Side-chain swaps in a minibinder designed against an RsiV family protein

Target, an RsiV family protein from Bacillales (possibly a single domain): MFHSINQQGYFQLGKTEVSSHYEIKNNQRGILSLTLSNFANMFPMAHPIDNLTSLTTDIRTGKIYQLKDLFKPNSPYVERISEHIKVQIKQRNLPLFKEFESIRPNQDFHIADKALIIFFQRYEIGPRPLGYPMFPISIYDLEDIIEEEGRLEL

Starting binder, 74 residues: QSESVLSVILRELRDANEIFVESAEKPEKIPEEAFKKARERGASEEELEELEEKLQREFVELFREMREEFRRRQ

Folding the sequences together gives this model.
Amino acid sequence: MFHSINQQGYFQLGKTEVSSHYEIKNNQRGILSLTLSNFANMFPMAHPIDNLTSLTTDIRTGKIYQLKDLFKPNSPYVERISEHIKVQIKQRNLPLFKEFESIRPNQDFHIADKALIIFFQRYEIGPRPLGYPMFPISIYDLEDIIEEEGRLEL
Amino acid sequence: QSESVLSVILRELRDANEIFVESAEKPEKIPEEAFKKARERGASEEELEELEEKLQREFVELFREMREEFRRRQ
Repeated sequence: MFHSINQQGYFQLGKTEVSSHYEIKNNQRGILSLTLSNFANMFPMAHPIDNLTSLTTDIRTGKIYQLKDLFKPNSPYVERISEHIKVQIKQRNLPLFKEFESIRPNQDFHIADKALIIFFQRYEIGPRPLGYPMFPISIYDLEDIIEEEGRLEL
Repeated sequence: QSESVLSVILRELRDANEIFVESAEKPEKIPEEAFKKARERGASEEELEELEEKLQREFVELFREMREEFRRRQ
């Protein structure tokens, strides 16, 4: 077992060792949001490959939310979120590979209480020590473009 | 009639895990051959570190692409 707390498991693929675990990030107001960490040691690399997957669902219907589903149709959510992230990058003085311009329309996210947590994979925007760069954005700051019938409504 | 929310969540987690495992198993992405070739051509330790970073970034992109493709088929 490669995790001190392991709810999912571990198995061996020849020389490659794979492990996984999950964490609940939100279980409030009918929204369940969680992450799944995957980790693989691949010979002869010095560091594992890893990935962070998120899943956000409406616990009443089972709907799986894409990022766009949180916002009103045709809203400028990509631009609005990207501007918040640019401010945070500057404030935190993050060492990125290149200047950050924009999120993807389907950028990774999870929900934590009343925050939208936008995140990137390791290496996606900066070097390995950044881990998974994460950018919390208050749902209140996006209130005007949030879908009124969505579970994020305040 | 409708699938439970727990069943939906468990299937999504299983699918994501299986896709990650598949991306780690693909022969053309196995780092051992890449490092062997680099060493045979006299790569420095710094060049091997750069190779690892390059491979790591390629795996990140591969997994993202495979997840998106899988979701399009759903």

The site combined a face of target strands with neighboring loops. Binder helix 1 lay across the strands, with I9 near target L32, L55 and T57, and F20 among target V18, N38, F39, A40 and I49 to N51. Helix 2 ran beside the target loop from M42 to P48 and reached F97, R104 and Y123. All structures and effects on binding were assessed computationally, and none was measured. Each mutant was compared with the parent sequence, the best design up to that point.

1. Swapping E to Y at position 12 and Q to D at position 56 decreased predicted affinity. Binder Y12 kept the contact with target L55 and added a hydrogen bond to the S54 backbone. Binder D56 bonded to target Y123 and formed a salt bridge with R128, but gave up the glutamine's hydrogen bonds to the H47 and P48 backbone. That loss may have outweighed the gains, although neither swap was tested alone.

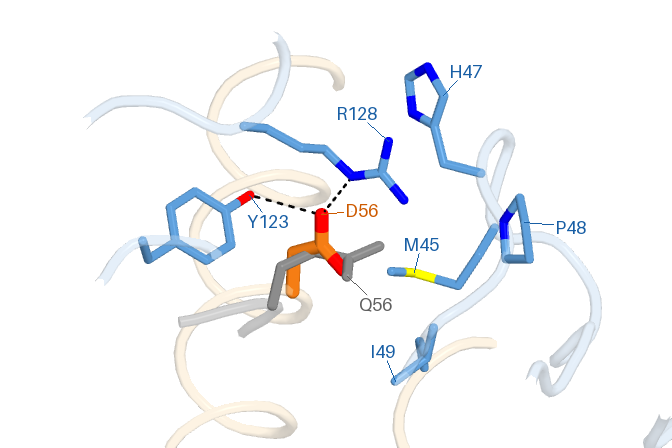
Q to D at position 56 near target H47, P48, Y123 and R128, with the old side chain gray, the new one orange and target residues blue. Each close-up shows one of several predicted models, with close polar atoms joined by dashes; some don't hold up in repeat predictions, and the text doesn't count them.

2. E to D at position 52 was computed to be unfavorable. Binder E52 had rested against target M45 and A46 and hydrogen-bonded to the backbone of A46 and H47. Aspartate retained all but the H47 bond, and binder Q56 also lost its bond to H47. The charge was unchanged, which suggested that reach mattered at this loop.

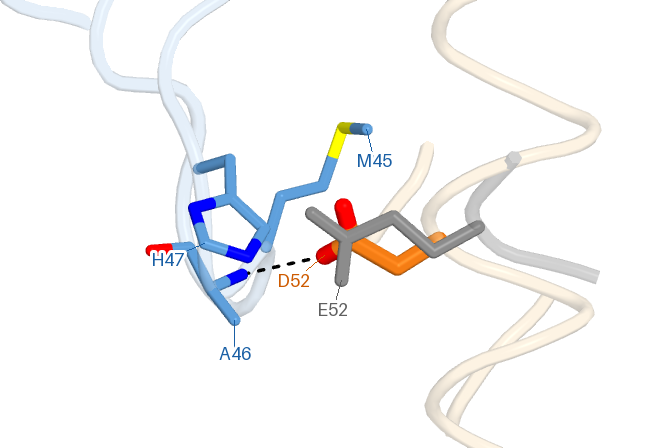
E to D at position 52, beside target M45, A46 and H47.

3. With P to L at position 27, predicted affinity increased. The proline had made no consistent target contact, whereas leucine grazed target M42. A nonpolar side chain suits methionine, but so light a contact explained the gain only in part, and contacts also shifted elsewhere along helix 1. This mutant became the parent sequence.

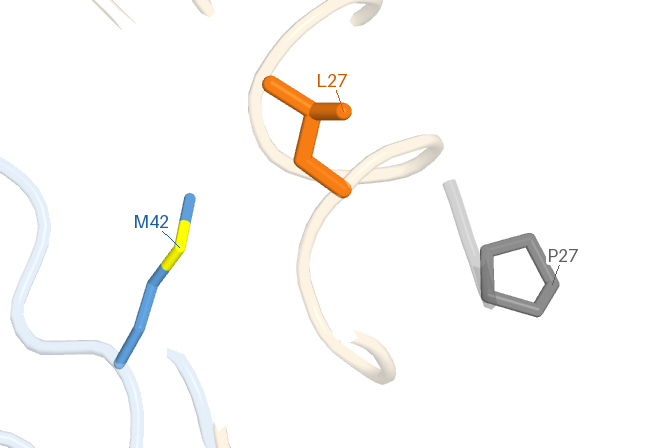
P to L at position 27 near target M42, with the old binder superimposed on the new pose.

4. V to L at position 21 left predicted affinity about the same. The side chain moved from target L13 to V18, exchanging one nonpolar partner for another, and the swap was not kept.

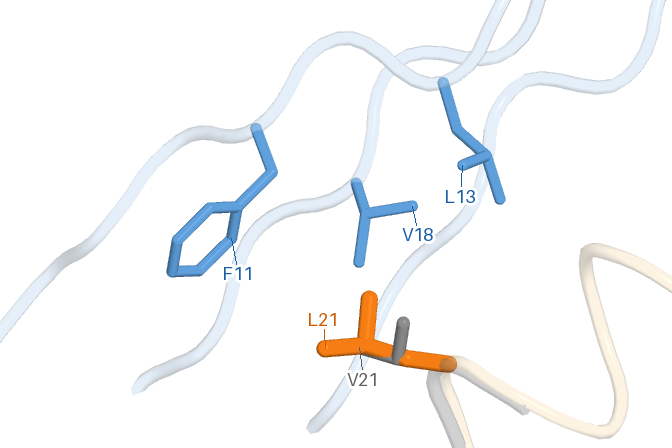
V to L at position 21, with target F11, L13 and V18.

5. Combining E to F at position 28 with F to I at position 35 was predicted to destabilize the complex strongly. Binder E28 had hydrogen-bonded to target T16, while phenylalanine only brushed T16 and M42. Binder I35 still met target P44 and M45, but Q56 lost its bonds to the target's H47 and P48 backbone. Either swap could have disturbed the fit around this loop.

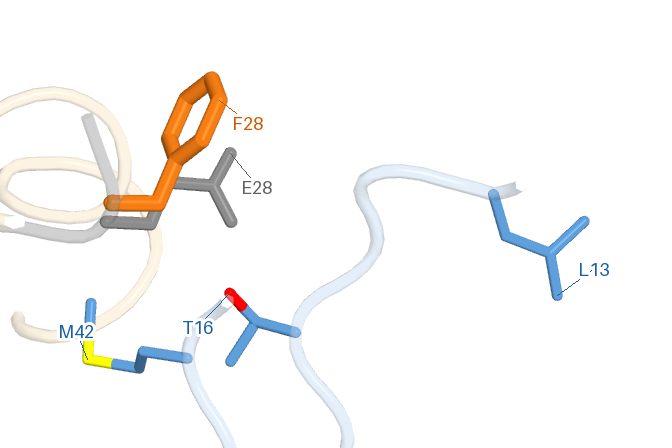
E to F at position 28, with target L13, T16 and M42.

6. E to D at position 25 was computed to be neutral. Neither side chain held a lasting contact with the target, so shortening it apparently cost nothing. The parent sequence was retained.

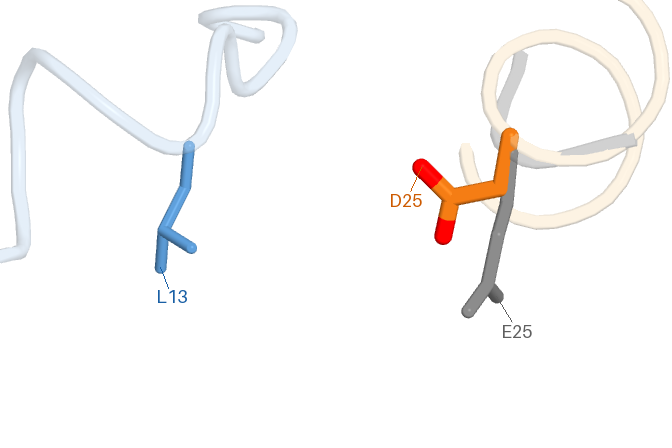
E to D at position 25, near target L13.

7. Predicted affinity decreased sharply with L to A at position 13 and F to L at position 20. Binder L13 had leaned on target Y22, whereas alanine only skimmed L36. Binder L20 kept target V18, N38, F39 and A40 but no longer reached N51. Both swaps removed nonpolar bulk from the face against the strands, which probably loosened the packing.

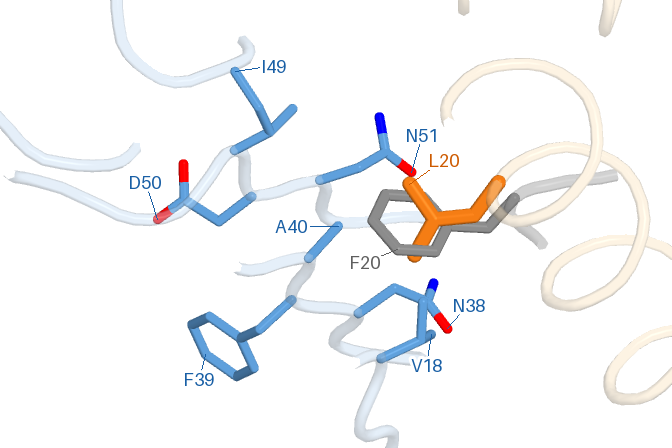
F to L at position 20, among target V18, N38 to A40 and I49 to N51.

8. The mutant carrying A to G at position 16 and E to N at position 32 had decreased predicted affinity. Glycine lost the alanine's contact with target T53, and binder N17 lost its hydrogen bond to target N38. Binder N32 stayed against target F43 but could not preserve the salt bridge with K15. Glycine also tends to weaken helices, so the cost could not be assigned to either swap.

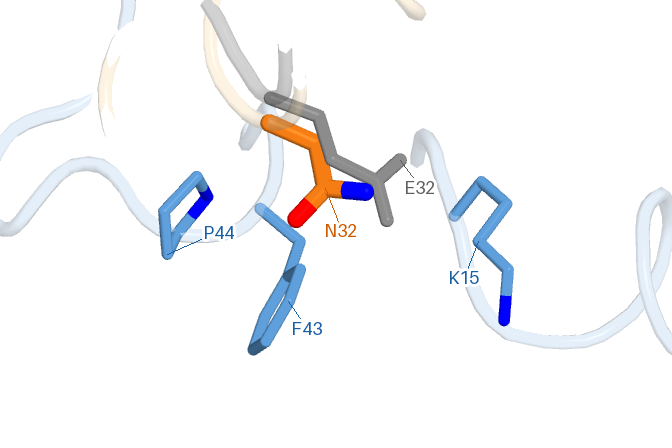
E to N at position 32, with target K15, F43 and P44.

9. I to V at position 9 had little effect on predicted affinity. Valine touched target L55 in place of L32 and T57, suggesting that this leucine-rich patch could accommodate either branched side chain. The swap was not carried forward.

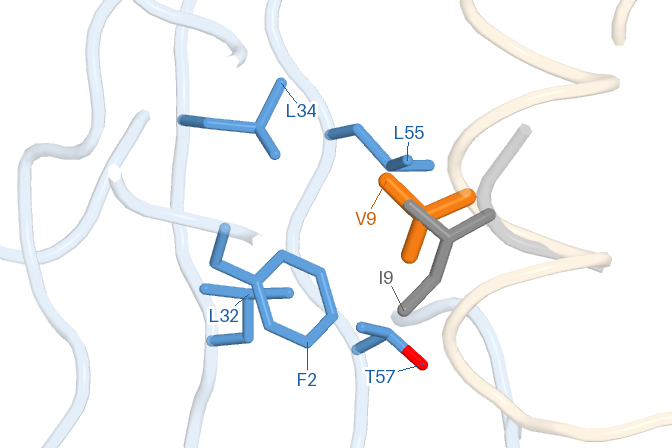
I to V at position 9, with target L32, L34, L55 and T57.

10. E to S at position 52 was predicted to destabilize the complex. Serine made only faint contact with target M45 and A46 and lost the backbone hydrogen bonds to A46 and H47. Like aspartate, it appeared too short to engage the loop fully.

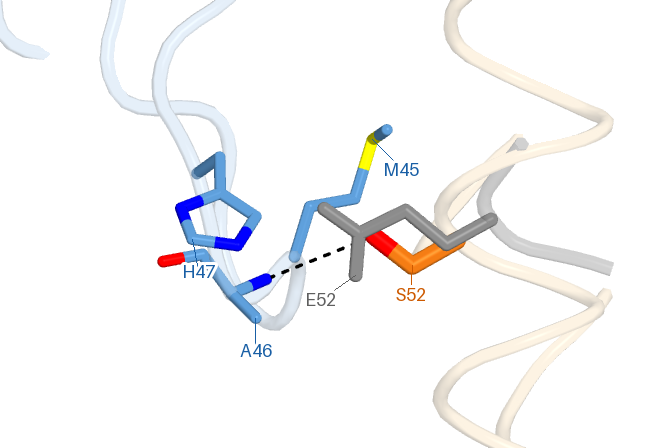
E to S at position 52, beside target M45, A46 and H47.

11. F to H at position 20 was computed to be unfavorable. Histidine hydrogen-bonded to target N51 and the F39 backbone, but lost the packing against V18 and A40. The new bonds apparently did not compensate for a smaller, more polar ring.

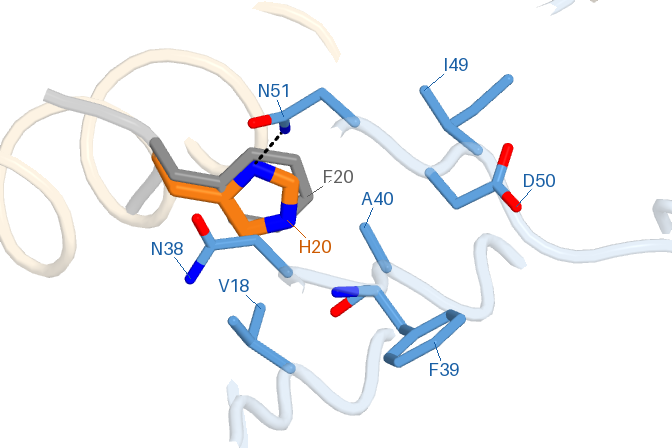
F to H at position 20, with target V18, F39, A40 and N51.

12. Pairing F to L at position 20 with F to V at position 63 decreased predicted affinity. Binder L20 fell short of target A40 and N51, while V63 left target I49 and made only marginal contact with N51. Both rings had covered the same stretch of the target, and the smaller replacements probably left it underfilled.

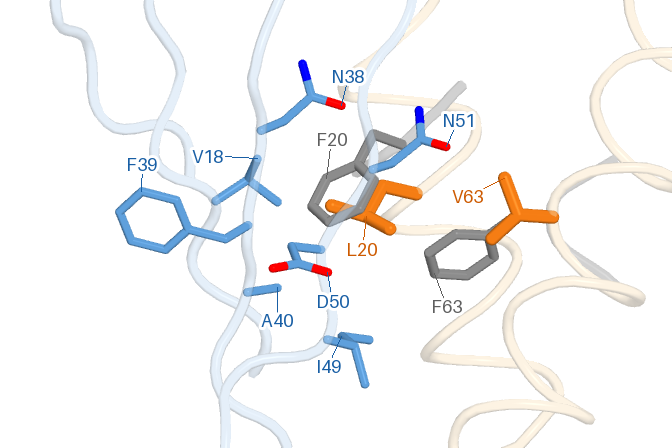
F to L at position 20 and F to V at position 63, with target A40, I49 and N51.

13. L to A at position 6 left predicted affinity essentially unchanged and was not retained. It removed a contact with target M1, at the end of the chain, which therefore seemed to contribute little.

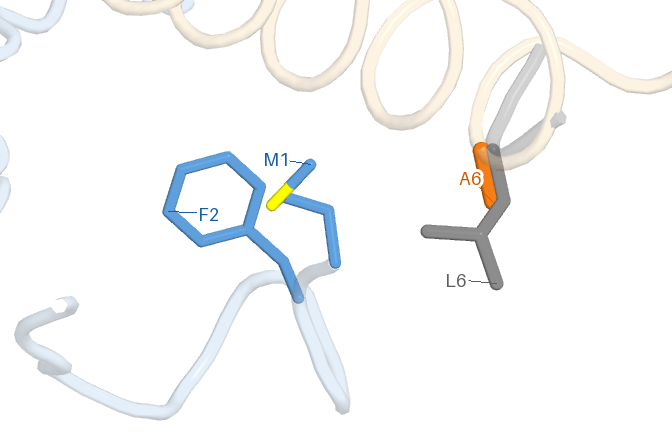
L to A at position 6, near target M1 and F2.

14. L to Y at position 6 was computed to be neutral. Tyrosine lay against target M1 as leucine had, so the position appeared indifferent to size. The parent sequence stayed in place.

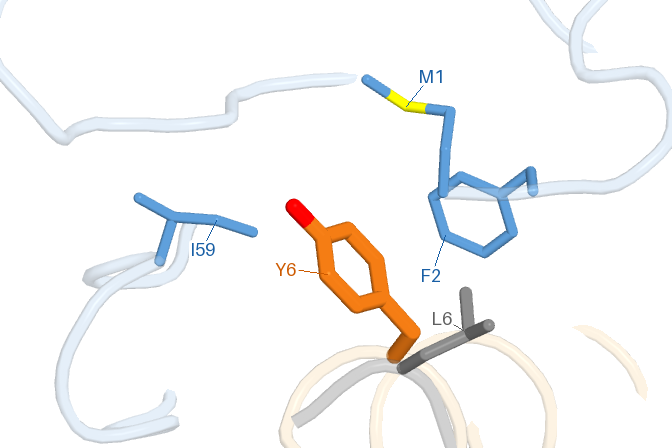
L to Y at position 6, with target M1, F2 and I59.

15. Together, I to M at position 9 and F to D at position 20 were computed to be strongly unfavorable. Binder M9 added target L34 and L55 to its existing partners, but D20 held no stable contact, and the binder shifted on the target. Placing a small charged group where a nonpolar ring had been was the likelier cause, given the other results at position 20.

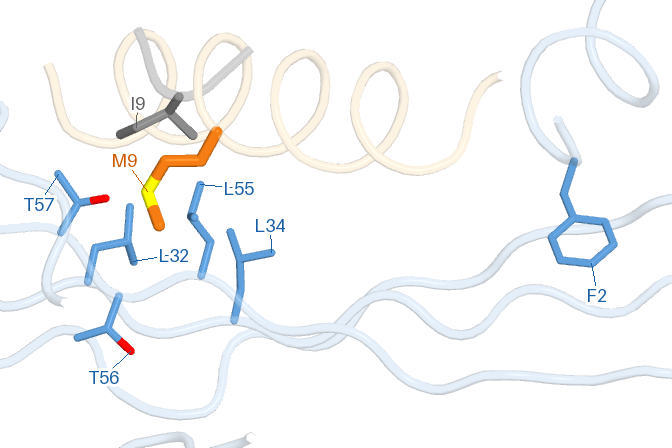
I to M at position 9, with target L32, L34, L55 and T57.

16. Predicted affinity decreased with F to I at position 20. Isoleucine touched target N38 and N51 but lost V18, F39 and A40. Hydrophobicity alone thus seemed insufficient, and the broad, flat ring was probably needed to span the pocket.

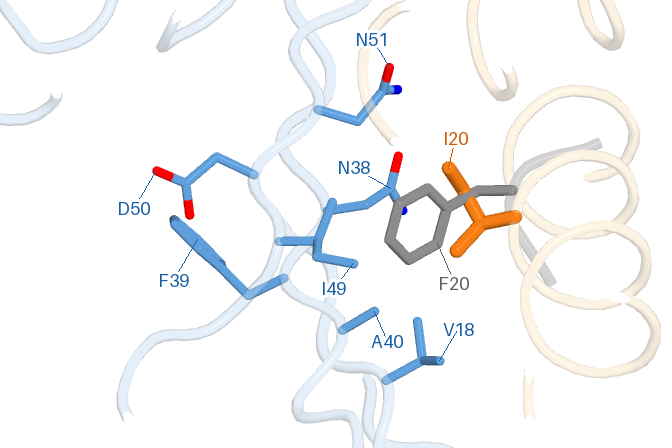
F to I at position 20, among target V18, N38 to A40 and N51.

17. V to Y at position 5 with L to F at position 27 produced no clear change in predicted affinity. Binder Y5 kept target I59 but lost T61 and G62, while F27 settled more firmly against target M42. The effects may have been small or may have canceled, and neither swap was kept.

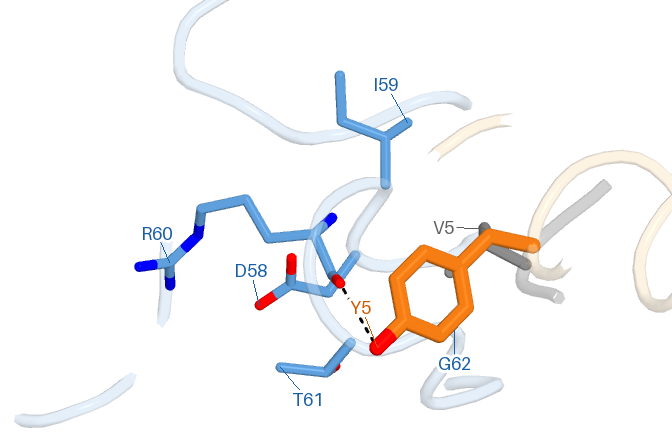
V to Y at position 5, beside target I59, T61 and G62.

18. E to F at position 12 with E to L at position 53 was predicted to stabilize the complex. Binder E12 had touched target L55 and I64, whereas phenylalanine spread across L34, L36, T53, S54 and L55. Binder L53 kept target Y123 and added F97. Each swap replaced a charge with a nonpolar group facing largely nonpolar surface, a plausible source of the gain. Their shares remained unknown, and the earlier mutant with tyrosine at position 12, confounded by its second swap, did not settle them. This mutant became the parent sequence.

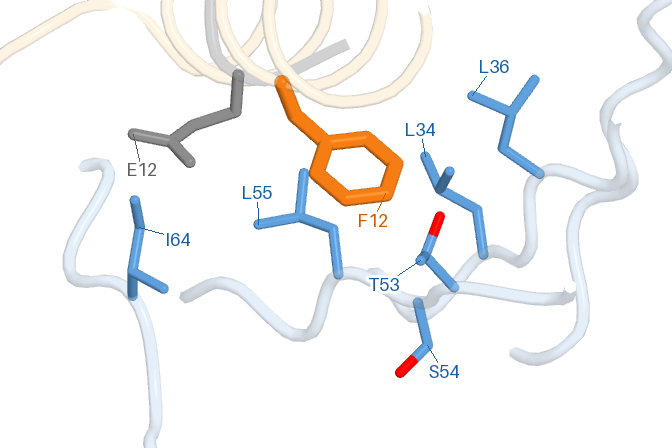
E to F at position 12, with target L34, L36 and T53 to L55.

19. I to V at position 9 with E to I at position 32 was computed to be about neutral. Binder V9 kept target L34 but lost L32, and I32 met target F43 as the glutamate had. The contacts changed little, and the parent sequence was retained.

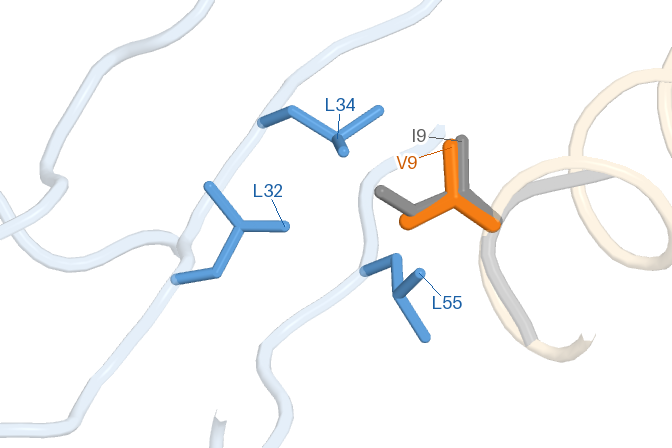
I to V at position 9, with target L32, L34 and L55.

The best design was mutant 18, which carried P to L at position 27, E to F at position 12 and E to L at position 53. Its predicted affinity was far higher than that of the starting binder, and its interface was modelled with confidence.

Final binder: QSESVLSVILRFLRDANEIFVESAEKLEKIPEEAFKKARERGASEEELEELELKLQREFVELFREMREEFRRRQ

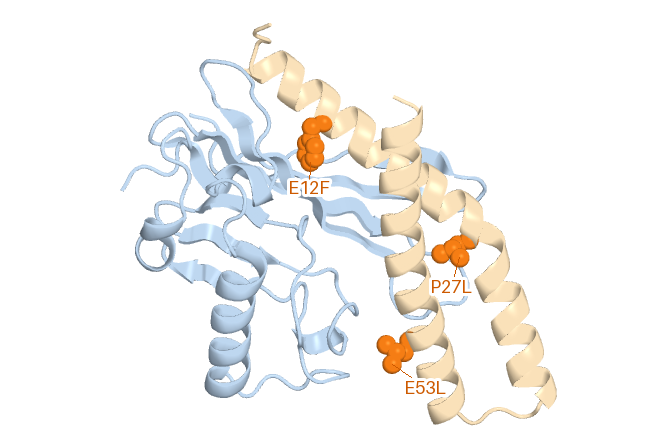
The final complex, with the target pale blue, the binder pale orange and side chains that differ from the start as orange spheres.

Overall, the predictions favored broad nonpolar coverage of the target strands and long polar side chains at the backbone of the A46 to P48 loop. Binder position 20 was best served by phenylalanine, spanning target V18, A40 and N51. Position 52 favored glutamate, and Q56 bonded to the same loop, although its swap was never isolated. Leucine at position 27 was favorable near target M42, as was the combination of F12 over the target's strand leucines with L53 against target F97 and Y123.

Binder positions 6, 9, 21 and 25 tolerated the single swaps tried. The predictions argued against smaller or polar residues at position 20 and shorter ones at position 52. From paired swaps only, they also cautioned against trimming binder L13, A16, F35 or F63 and against losing the hydrogen bond from binder E28. New hydrogen bonds or salt bridges did not rescue mutants that gave up the pocket packing or the bonds to the loop backbone.